# Reshaping a nanobody against a MarR family regulator

The target, a DNA-binding MarR family transcriptional regulator from Actinomycetes: MPKQTREQRLLELVSAFTELGPAWVRWVHACLPAQTVSYPRLRLLSGLKCHEGGMTMKQLATALEVTPRRVTALVDALEEDGLVERFAHPGDGRSTVVVISKRGLAQHREAWTQHQDEVAVAFGDLSNADQEQLLAITYRLTDAFRARLEAKATVTNPEPAPESTIIRRNRRLRTAPPGIGA

Our starting nanobody: QVQLVESGGGSVQAGGSLRLSCAASGYTVDDLNYGWFRQAPGKEREGVAALYMGSFNQYYADSVKGRFTVSLDNAKNTVYLQMNSLKPEDTALYYCAAIPRRSPGSLEPETWEYWGQGTQVTVSA

Predicted complex (target, then binder):
Amino acid sequence: MPKQTREQRLLELVSAFTELGPAWVRWVHACLPAQTVSYPRLRLLSGLKCHEGGMTMKQLATALEVTPRRVTALVDALEEDGLVERFAHPGDGRSTVVVISKRGLAQHREAWTQHQDEVAVAFGDLSNADQEQLLAITYRLTDAFRARLEAKATVTNPEPAPESTIIRRNRRLRTAPPGIGA
Amino acid sequence: QVQLVESGGGSVQAGGSLRLSCAASGYTVDDLNYGWFRQAPGKEREGVAALYMGSFNQYYADSVKGRFTVSLDNAKNTVYLQMNSLKPEDTALYYCAAIPRRSPGSLEPETWEYWGQGTQVTVSA
Repeated sequence: MPKQTREQRLLELVSAFTELGPAWVRWVHACLPAQTVSYPRLRLLSGLKCHEGGMTMKQLATALEVTPRRVTALVDALEEDGLVERFAHPGDGRSTVVVISKRGLAQHREAWTQHQDEVAVAFGDLSNADQEQLLAITYRLTDAFRARLEAKATVTNPEPAPESTIIRRNRRLRTAPPGIGA
Repeated sequence: QVQLVESGGGSVQAGGSLRLSCAASGYTVDDLNYGWFRQAPGKEREGVAALYMGSFNQYYADSVKGRFTVSLDNAKNTVYLQMNSLKPEDTALYYCAAIPRRSPGSLEPETWEYWGQGTQVTVSA
């Protein structure tokens, strides 16, 4: 095999991850049992299952790393199916607490273990040593991505945008969320 | 600096239930992975249950599967181990353990970084 330079190897890693990301998402989706809720809904149920007393919409958004609007859509769908319930927050009447129902627990138990076992089959072709290395590297990369994303958000937020070059775009004004702080 | 304080241990007859609590400080409870471990006299410490916050997966030793449940409460910054259908062989000193959320971990005790002092559970026949 020809010897790679460091720069060539880094660009090949970018290419490899660009292909891996969608393949992983498709695999995770394909492993869902046919008649179950979607993966995002199932993951929301997983969070609720392990959080006693339920979770607020804000806590769900943070835990799932999605927008508050997306959480509302997921909770609405799950509530429609009878898998979760909403209650007013006891200390803040404007906040909503979401709790998994008995039916939601049953569906999660039937789907989650089967799904996770099937997803894991893809790793079975790796040796034990490769599995251990992959786990360590994946955690290191996840932390690095999160840290770099936090740093980029801090840099883009600390100062006002230069006024003289600002192009007034509807996409910025139009994306104001509905009253999230309620 | 993560600090873990267990409570809820005690004595119970076989078939009974106990609920262990682990109050976490120094981190938000969602920023850690948690494990429950136990050590019976003359035995090595063994993993009982774990909760991984990335996937929300809950893992259990075969000996406790279906009887024990690990959970958390964000408002109280507390992790629980609900122990039902207790047996005399569940008698042990129970430890809460934690690692940062994205650290590799297993039910092997040496992979865990932070430890509580333990709480005794005694199950009589």

Let's look at the site, numbering each chain sequentially rather than by an antibody scheme. The structures are modeled, so read every effect on binding as a prediction, not a measurement.

In the binder's CDR2 loop, Phe56 rests against target Ser46, Gly47, Cys50 and His51, where a helix ends, and Asn57 hydrogen-bonds to target Trp112 and Gln116. The binder's framework meets target Glu52. From CDR3, Arg102 forms a salt bridge with target Asp143.

We compare each variant with the reference, the best design so far.

## Lysine in place of Arg101, arginine in place of Ser103

These CDR3 changes are predicted to be helpful, and we carry both forward. Arg101 sat near target Arg146, whereas lysine makes no lasting contact, so charge repulsion may ease. Position 103 only grazes target Tyr139, before and after.

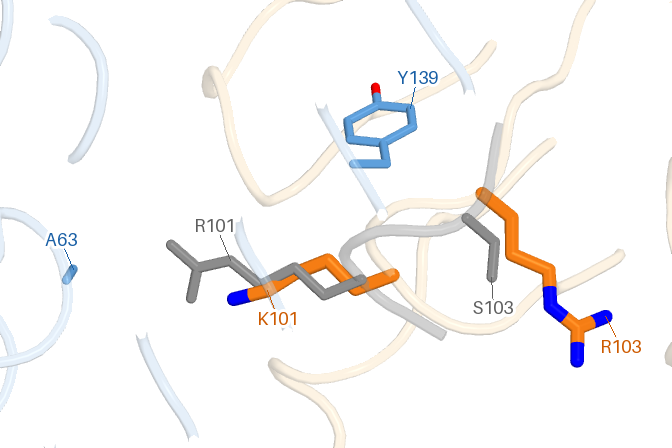
Lys101 and Arg103 with target Ala63 and Tyr139; old side chains are gray, new ones orange and target residues blue. Here and below, any dashes link polar atoms that lie close in one sampled model; the text follows the consensus of the predictions, so the two can differ.

## Isoleucine in place of Ser55, serine in place of Arg102, phenylalanine in place of Arg103

By the model, this variant is far less likely to bind. Ser102 keeps contact with target Asp143 and hydrogen-bonds to it, but loses the salt bridge and arginine's wider packing. Both new hydrophobic side chains hardly reach the target, so they probably offer little in return.

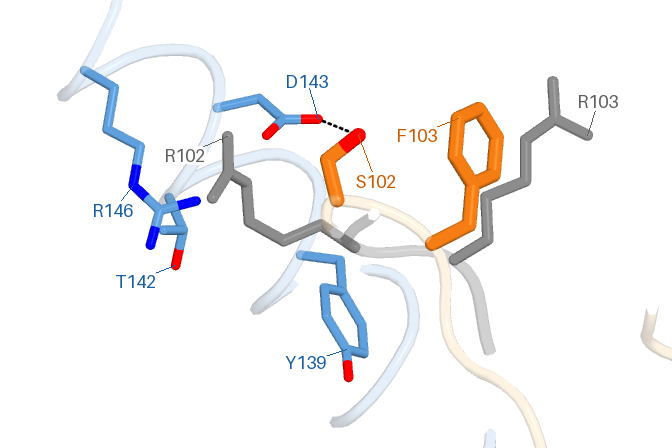
Ser102 and Phe103 with target Tyr139, Asp143 and Arg146.

## Leucine in place of Phe56, histidine in place of Asn57, phenylalanine in place of Arg103

This combination is predicted to be very harmful. No reliable pose emerges, so we can only suspect that it misses Phe56's aromatic packing or Asn57's hydrogen bonds.

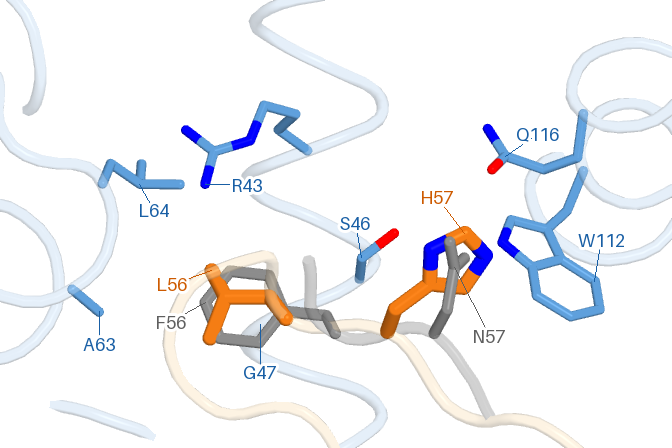
Leu56 and His57 with target Gly47, Trp112 and Gln116.

## Arginine in place of Phe56, glutamine in place of Arg102

Binding becomes much less likely by the model, and the pose is uncertain. A charged side chain plausibly fits poorly where Phe56's ring lay, and neutral glutamine cannot keep the salt bridge to target Asp143.

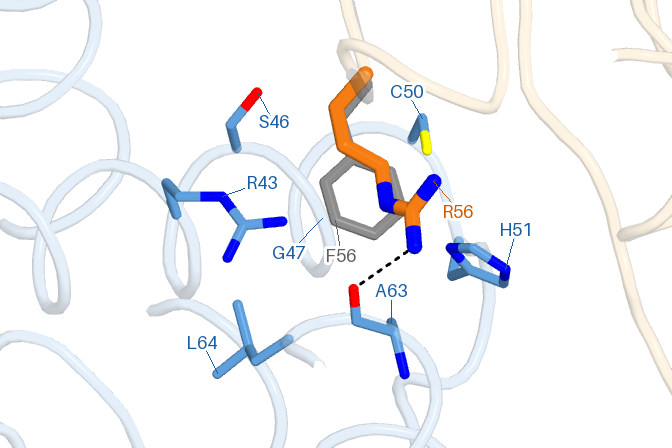
Arg56 with target Arg43, Gly47, Cys50 and His51.

## Threonine in place of Asp30, serine in place of Tyr52

The pair is predicted to be harmful. Local contacts don't explain why: position 30, in CDR1, still just brushes target His51, and position 52 has no steady partner. The cost may be indirect, since Phe56 loses target Cys50 and Asn57 loses its bond to target Trp112.

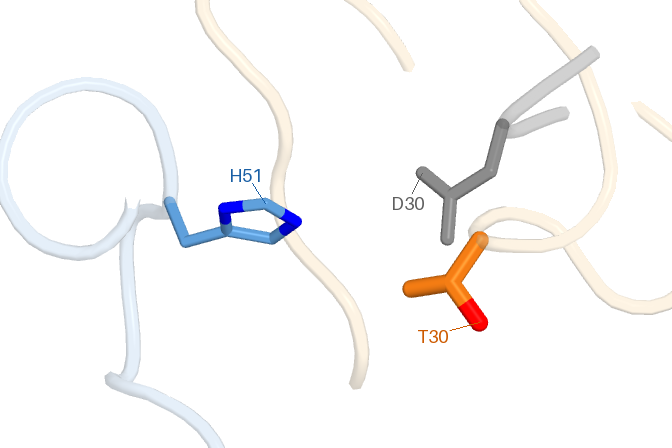
Thr30 with target His51.

## Glutamine in place of Asn57, valine in place of Arg102

Here the nanobody is less likely to bind, by the model. Glutamine carries the same amide one carbon farther out, yet both hydrogen bonds disappear, suggesting that reach matters. Valine keeps much of arginine's packing, without the salt bridge.

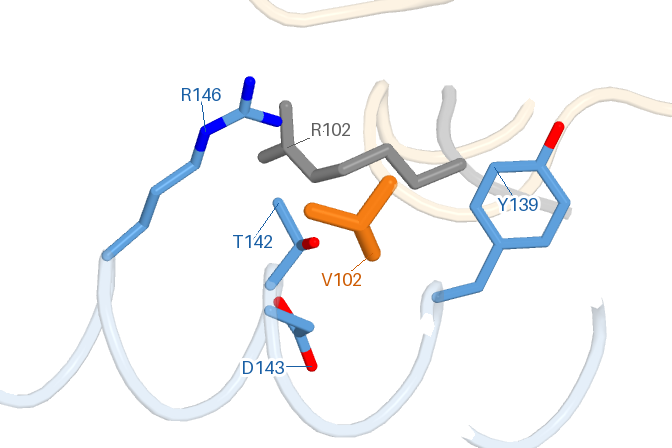
Val102 with target Thr142, Asp143 and Arg146.

## Lysine in place of Leu51, alanine in place of Asn57, isoleucine in place of Pro104

Together these are predicted to be strongly harmful. Lys51 still lies against target Cys50, but alanine cannot make Asn57's side-chain hydrogen bonds, and Ile104 gives up proline's packing against target Leu135 and Tyr139. New hydrogen bonds elsewhere apparently don't compensate.

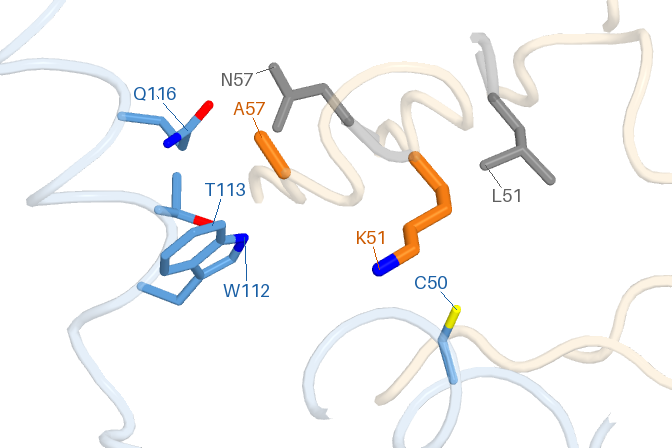
Ala57 and Lys51 with target Cys50, Trp112 and Gln116.

## Isoleucine in place of Asn57, serine in place of Arg102

This variant is more likely to bind, by the model, and becomes the reference. Ile57 trades hydrogen bonds for packing against target Gln116. Ser102 touches target Asp143 without bringing a positive charge near target Arg146, although Lys101 now approaches that residue.

So neither the old hydrogen bonds nor the salt bridge seems essential. Notice that Ser102 also appeared in a much poorer variant: its companions matter.

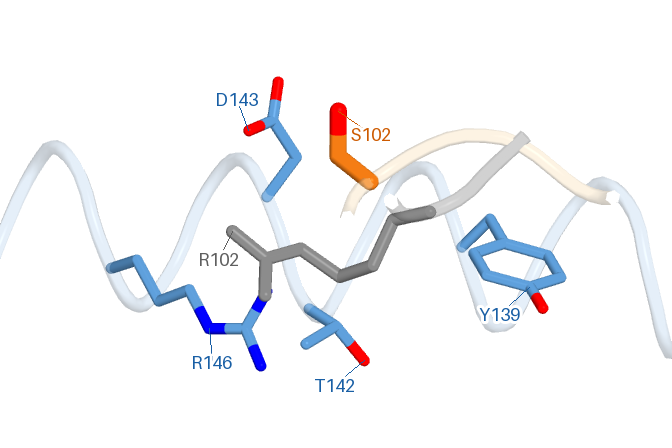
Ser102 with target Asp143 and Arg146.

## Arginine in place of each of Leu51, Ser55 and Lys101

The three arginines are predicted to be very harmful. The pose shifts, with Arg55 pairing with target Asp143 close to target Arg146, and Arg101 reaching target Thr62. Ile57 and Ser102 lose their packing, which may outweigh the new salt bridge.

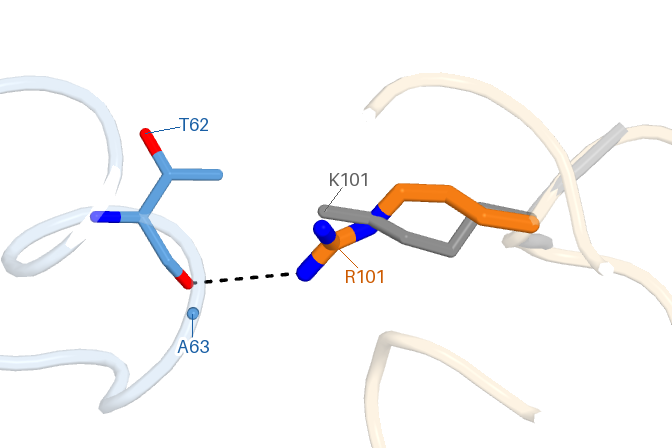
Arg101 with target Thr62 and Ala63, the old binder overlaid on the new pose.

## Histidine in place of Tyr34, asparagine in place of Tyr52, threonine in place of Gln58

These changes are predicted to be helpful, and all three join the reference. Their own contacts explain little: His34 in CDR1 has no steady partner, Asn52 skims target Tyr139, and Thr58 loses glutamine's contact with target Cys50. Perhaps smaller side chains let their neighbors settle, since Phe56 regains target Cys50 and framework Asn74 meets target His51.

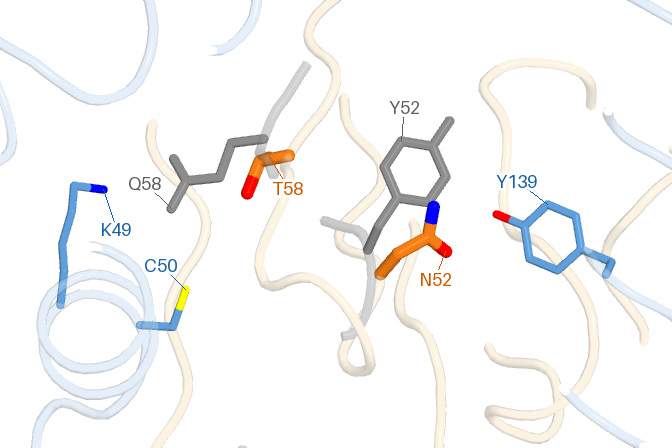
Thr58 and Asn52 with target Lys49, Cys50 and Tyr139.

## Asparagine in place of Ser55, arginine in place of Phe56

By the model, this nanobody is much less likely to bind. As before with Arg56, it finds no dependable pose, which suggests that the patch around target Gly47 prefers a ring to a charge.

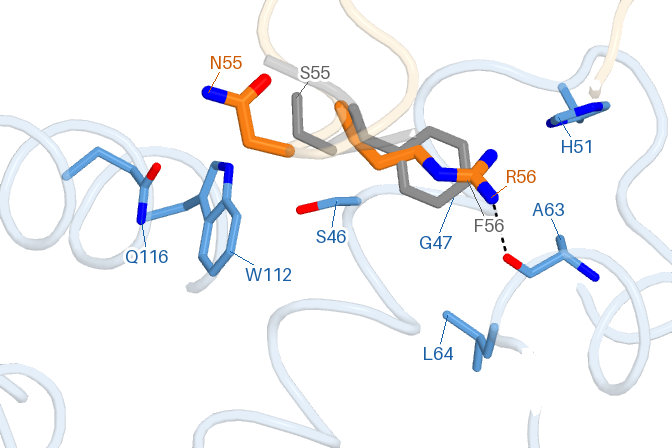
Arg56 and Asn55 with target Gly47, His51 and Trp112.

## Isoleucine in place of Asp30, leucine in place of Ile57

We get a change predicted to be highly harmful. Ile30 exchanges a hydrogen bond to target His51 for packing against target Gln59 and Thr62, and Leu57 adds target Trp112. Meanwhile Phe56 slips off target Cys50 and His51, possibly the more valuable contacts.

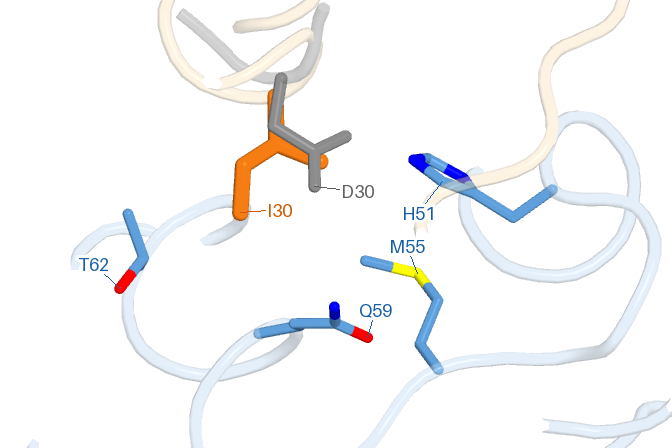
Ile30 with target His51, Gln59 and Thr62.

## Aspartate in place of Asn52, leucine in place of Ile57

The model makes this variant far less likely to bind. Asp52 has no stable contact, and Leu57 leans on target Trp112 instead of Gln116. Both Leu57 variants separate Phe56 from target His51, hinting that side-chain branching helps position the loop.

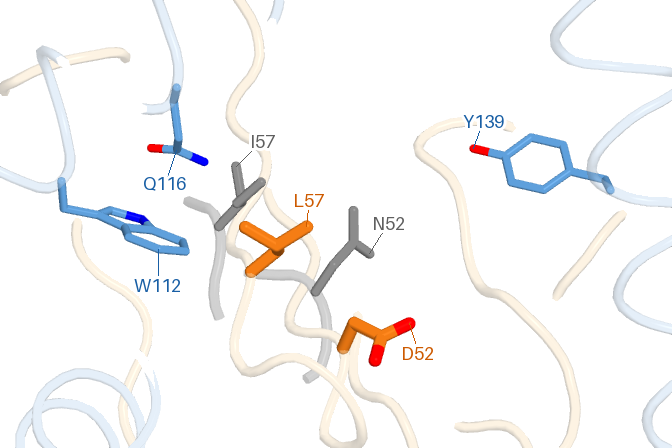
Leu57 and Asp52 with target Trp112, Gln116 and Tyr139.

## Leucine in place of Asp30, tyrosine in place of Phe56

This pairing is predicted to be harmful. Tyrosine keeps the ring's contacts and adds hydrogen bonds to target Ser46 and His51, while Leu30 loses aspartate's bond to that histidine. That loss, or the cost of burying a hydroxyl, may be responsible; we can't separate them.

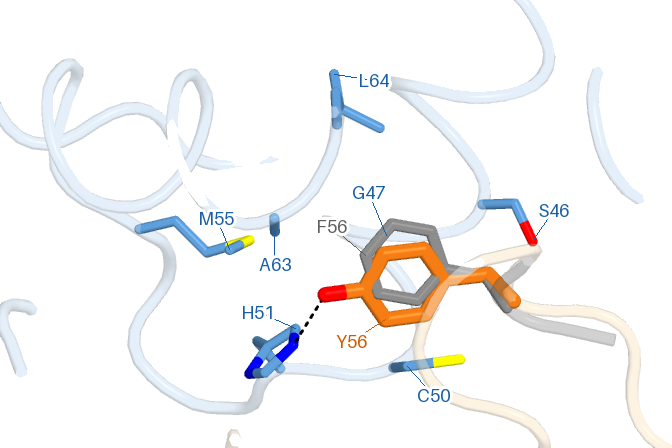
Tyr56 with target Ser46, His51 and Leu64.

## Leucine in place of Phe56, arginine in place of Ser102, phenylalanine in place of Pro104

Binding is less likely, by the model. Of the ring's partners, Leu56 retains only target Gly47, so hydrophobicity alone seems insufficient. Arg102 doesn't recover its salt bridge, and Phe104 scarcely reaches target Tyr139.

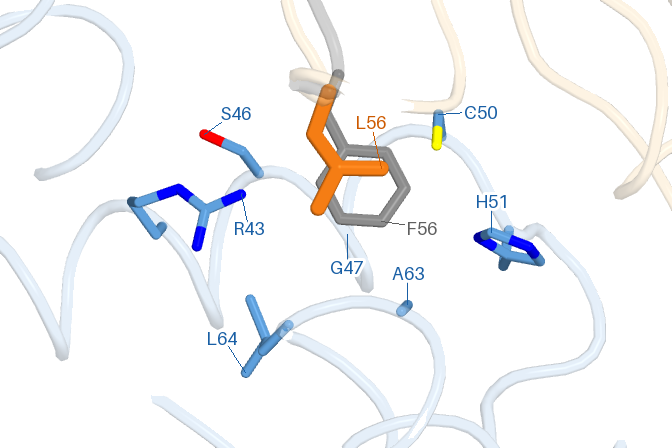
Leu56 with target Gly47, Cys50 and His51.

## Serine in place of Asp30, tyrosine in place of Ser55

The prediction is that these are very harmful. Tyr55 gains packing against target Arg43, but Ser30 lets go of target His51, and Phe56 loses target Cys50. The bulky tyrosine may be displacing its neighbor.

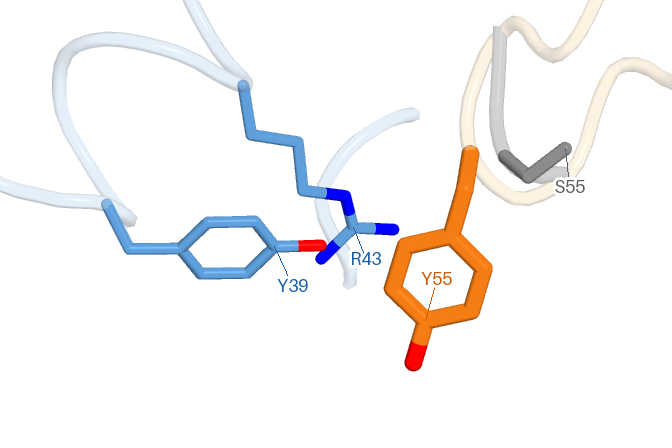
Tyr55 with target Tyr39 and Arg43.

## Glycine in place of Ser55, tyrosine in place of Phe56

This variant is far less likely to bind, by the model. In a shifted pose, Tyr56 leaves the ring's usual patch to hydrogen-bond with target Tyr39 and lie against target Arg43 and Trp112. Tyrosine stayed put alongside Ser55, so glycine's flexibility may contribute.

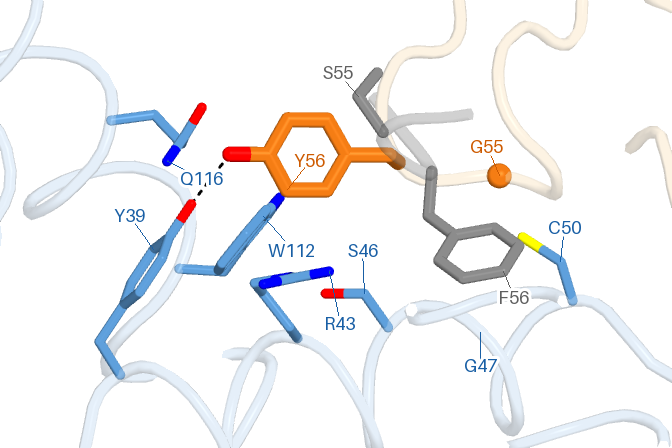
Tyr56 and Gly55 with target Tyr39, Arg43 and Trp112.

## The changes carried forward

The best design overall carries His34, Asn52, Ile57, Thr58, Lys101, Ser102 and Arg103. By the model, it is far more likely to bind than our starting nanobody.

Its sequence: QVQLVESGGGSVQAGGSLRLSCAASGYTVDDLNHGWFRQAPGKEREGVAALNMGSFITYYADSVKGRFTVSLDNAKNTVYLQMNSLKPEDTALYYCAAIPKSRPGSLEPETWEYWGQGTQVTVSA

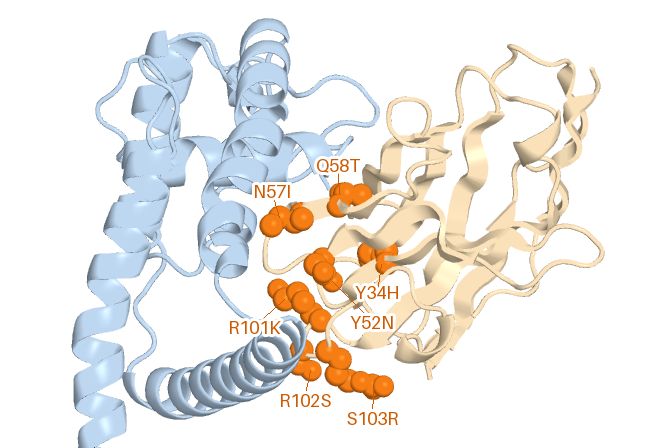
The final complex, with the target pale blue, the binder pale orange and changed side chains as orange spheres.

So what does this target want? Every variant combines changes, so preferences at single positions remain inferences.

The predictions favor phenylalanine at binder position 56, spread across target Ser46, Gly47, Cys50, His51 and Ala63. Beside it, they favor a small serine at 55 and isoleucine at 57 against target Gln116. They also favor keeping Asp30's hydrogen bond to target His51 and Leu51 against target Cys50, while framework Arg19, Ser71, Leu72 and Tyr80 hold target Glu52. In CDR3, compact Ser102 and Pro104 suffice against target Asp143 and Tyr139.

They argue against positive charges at binder positions 51, 55 and 56, against leucine at 57, and against new contacts that come at the expense of Phe56's packing.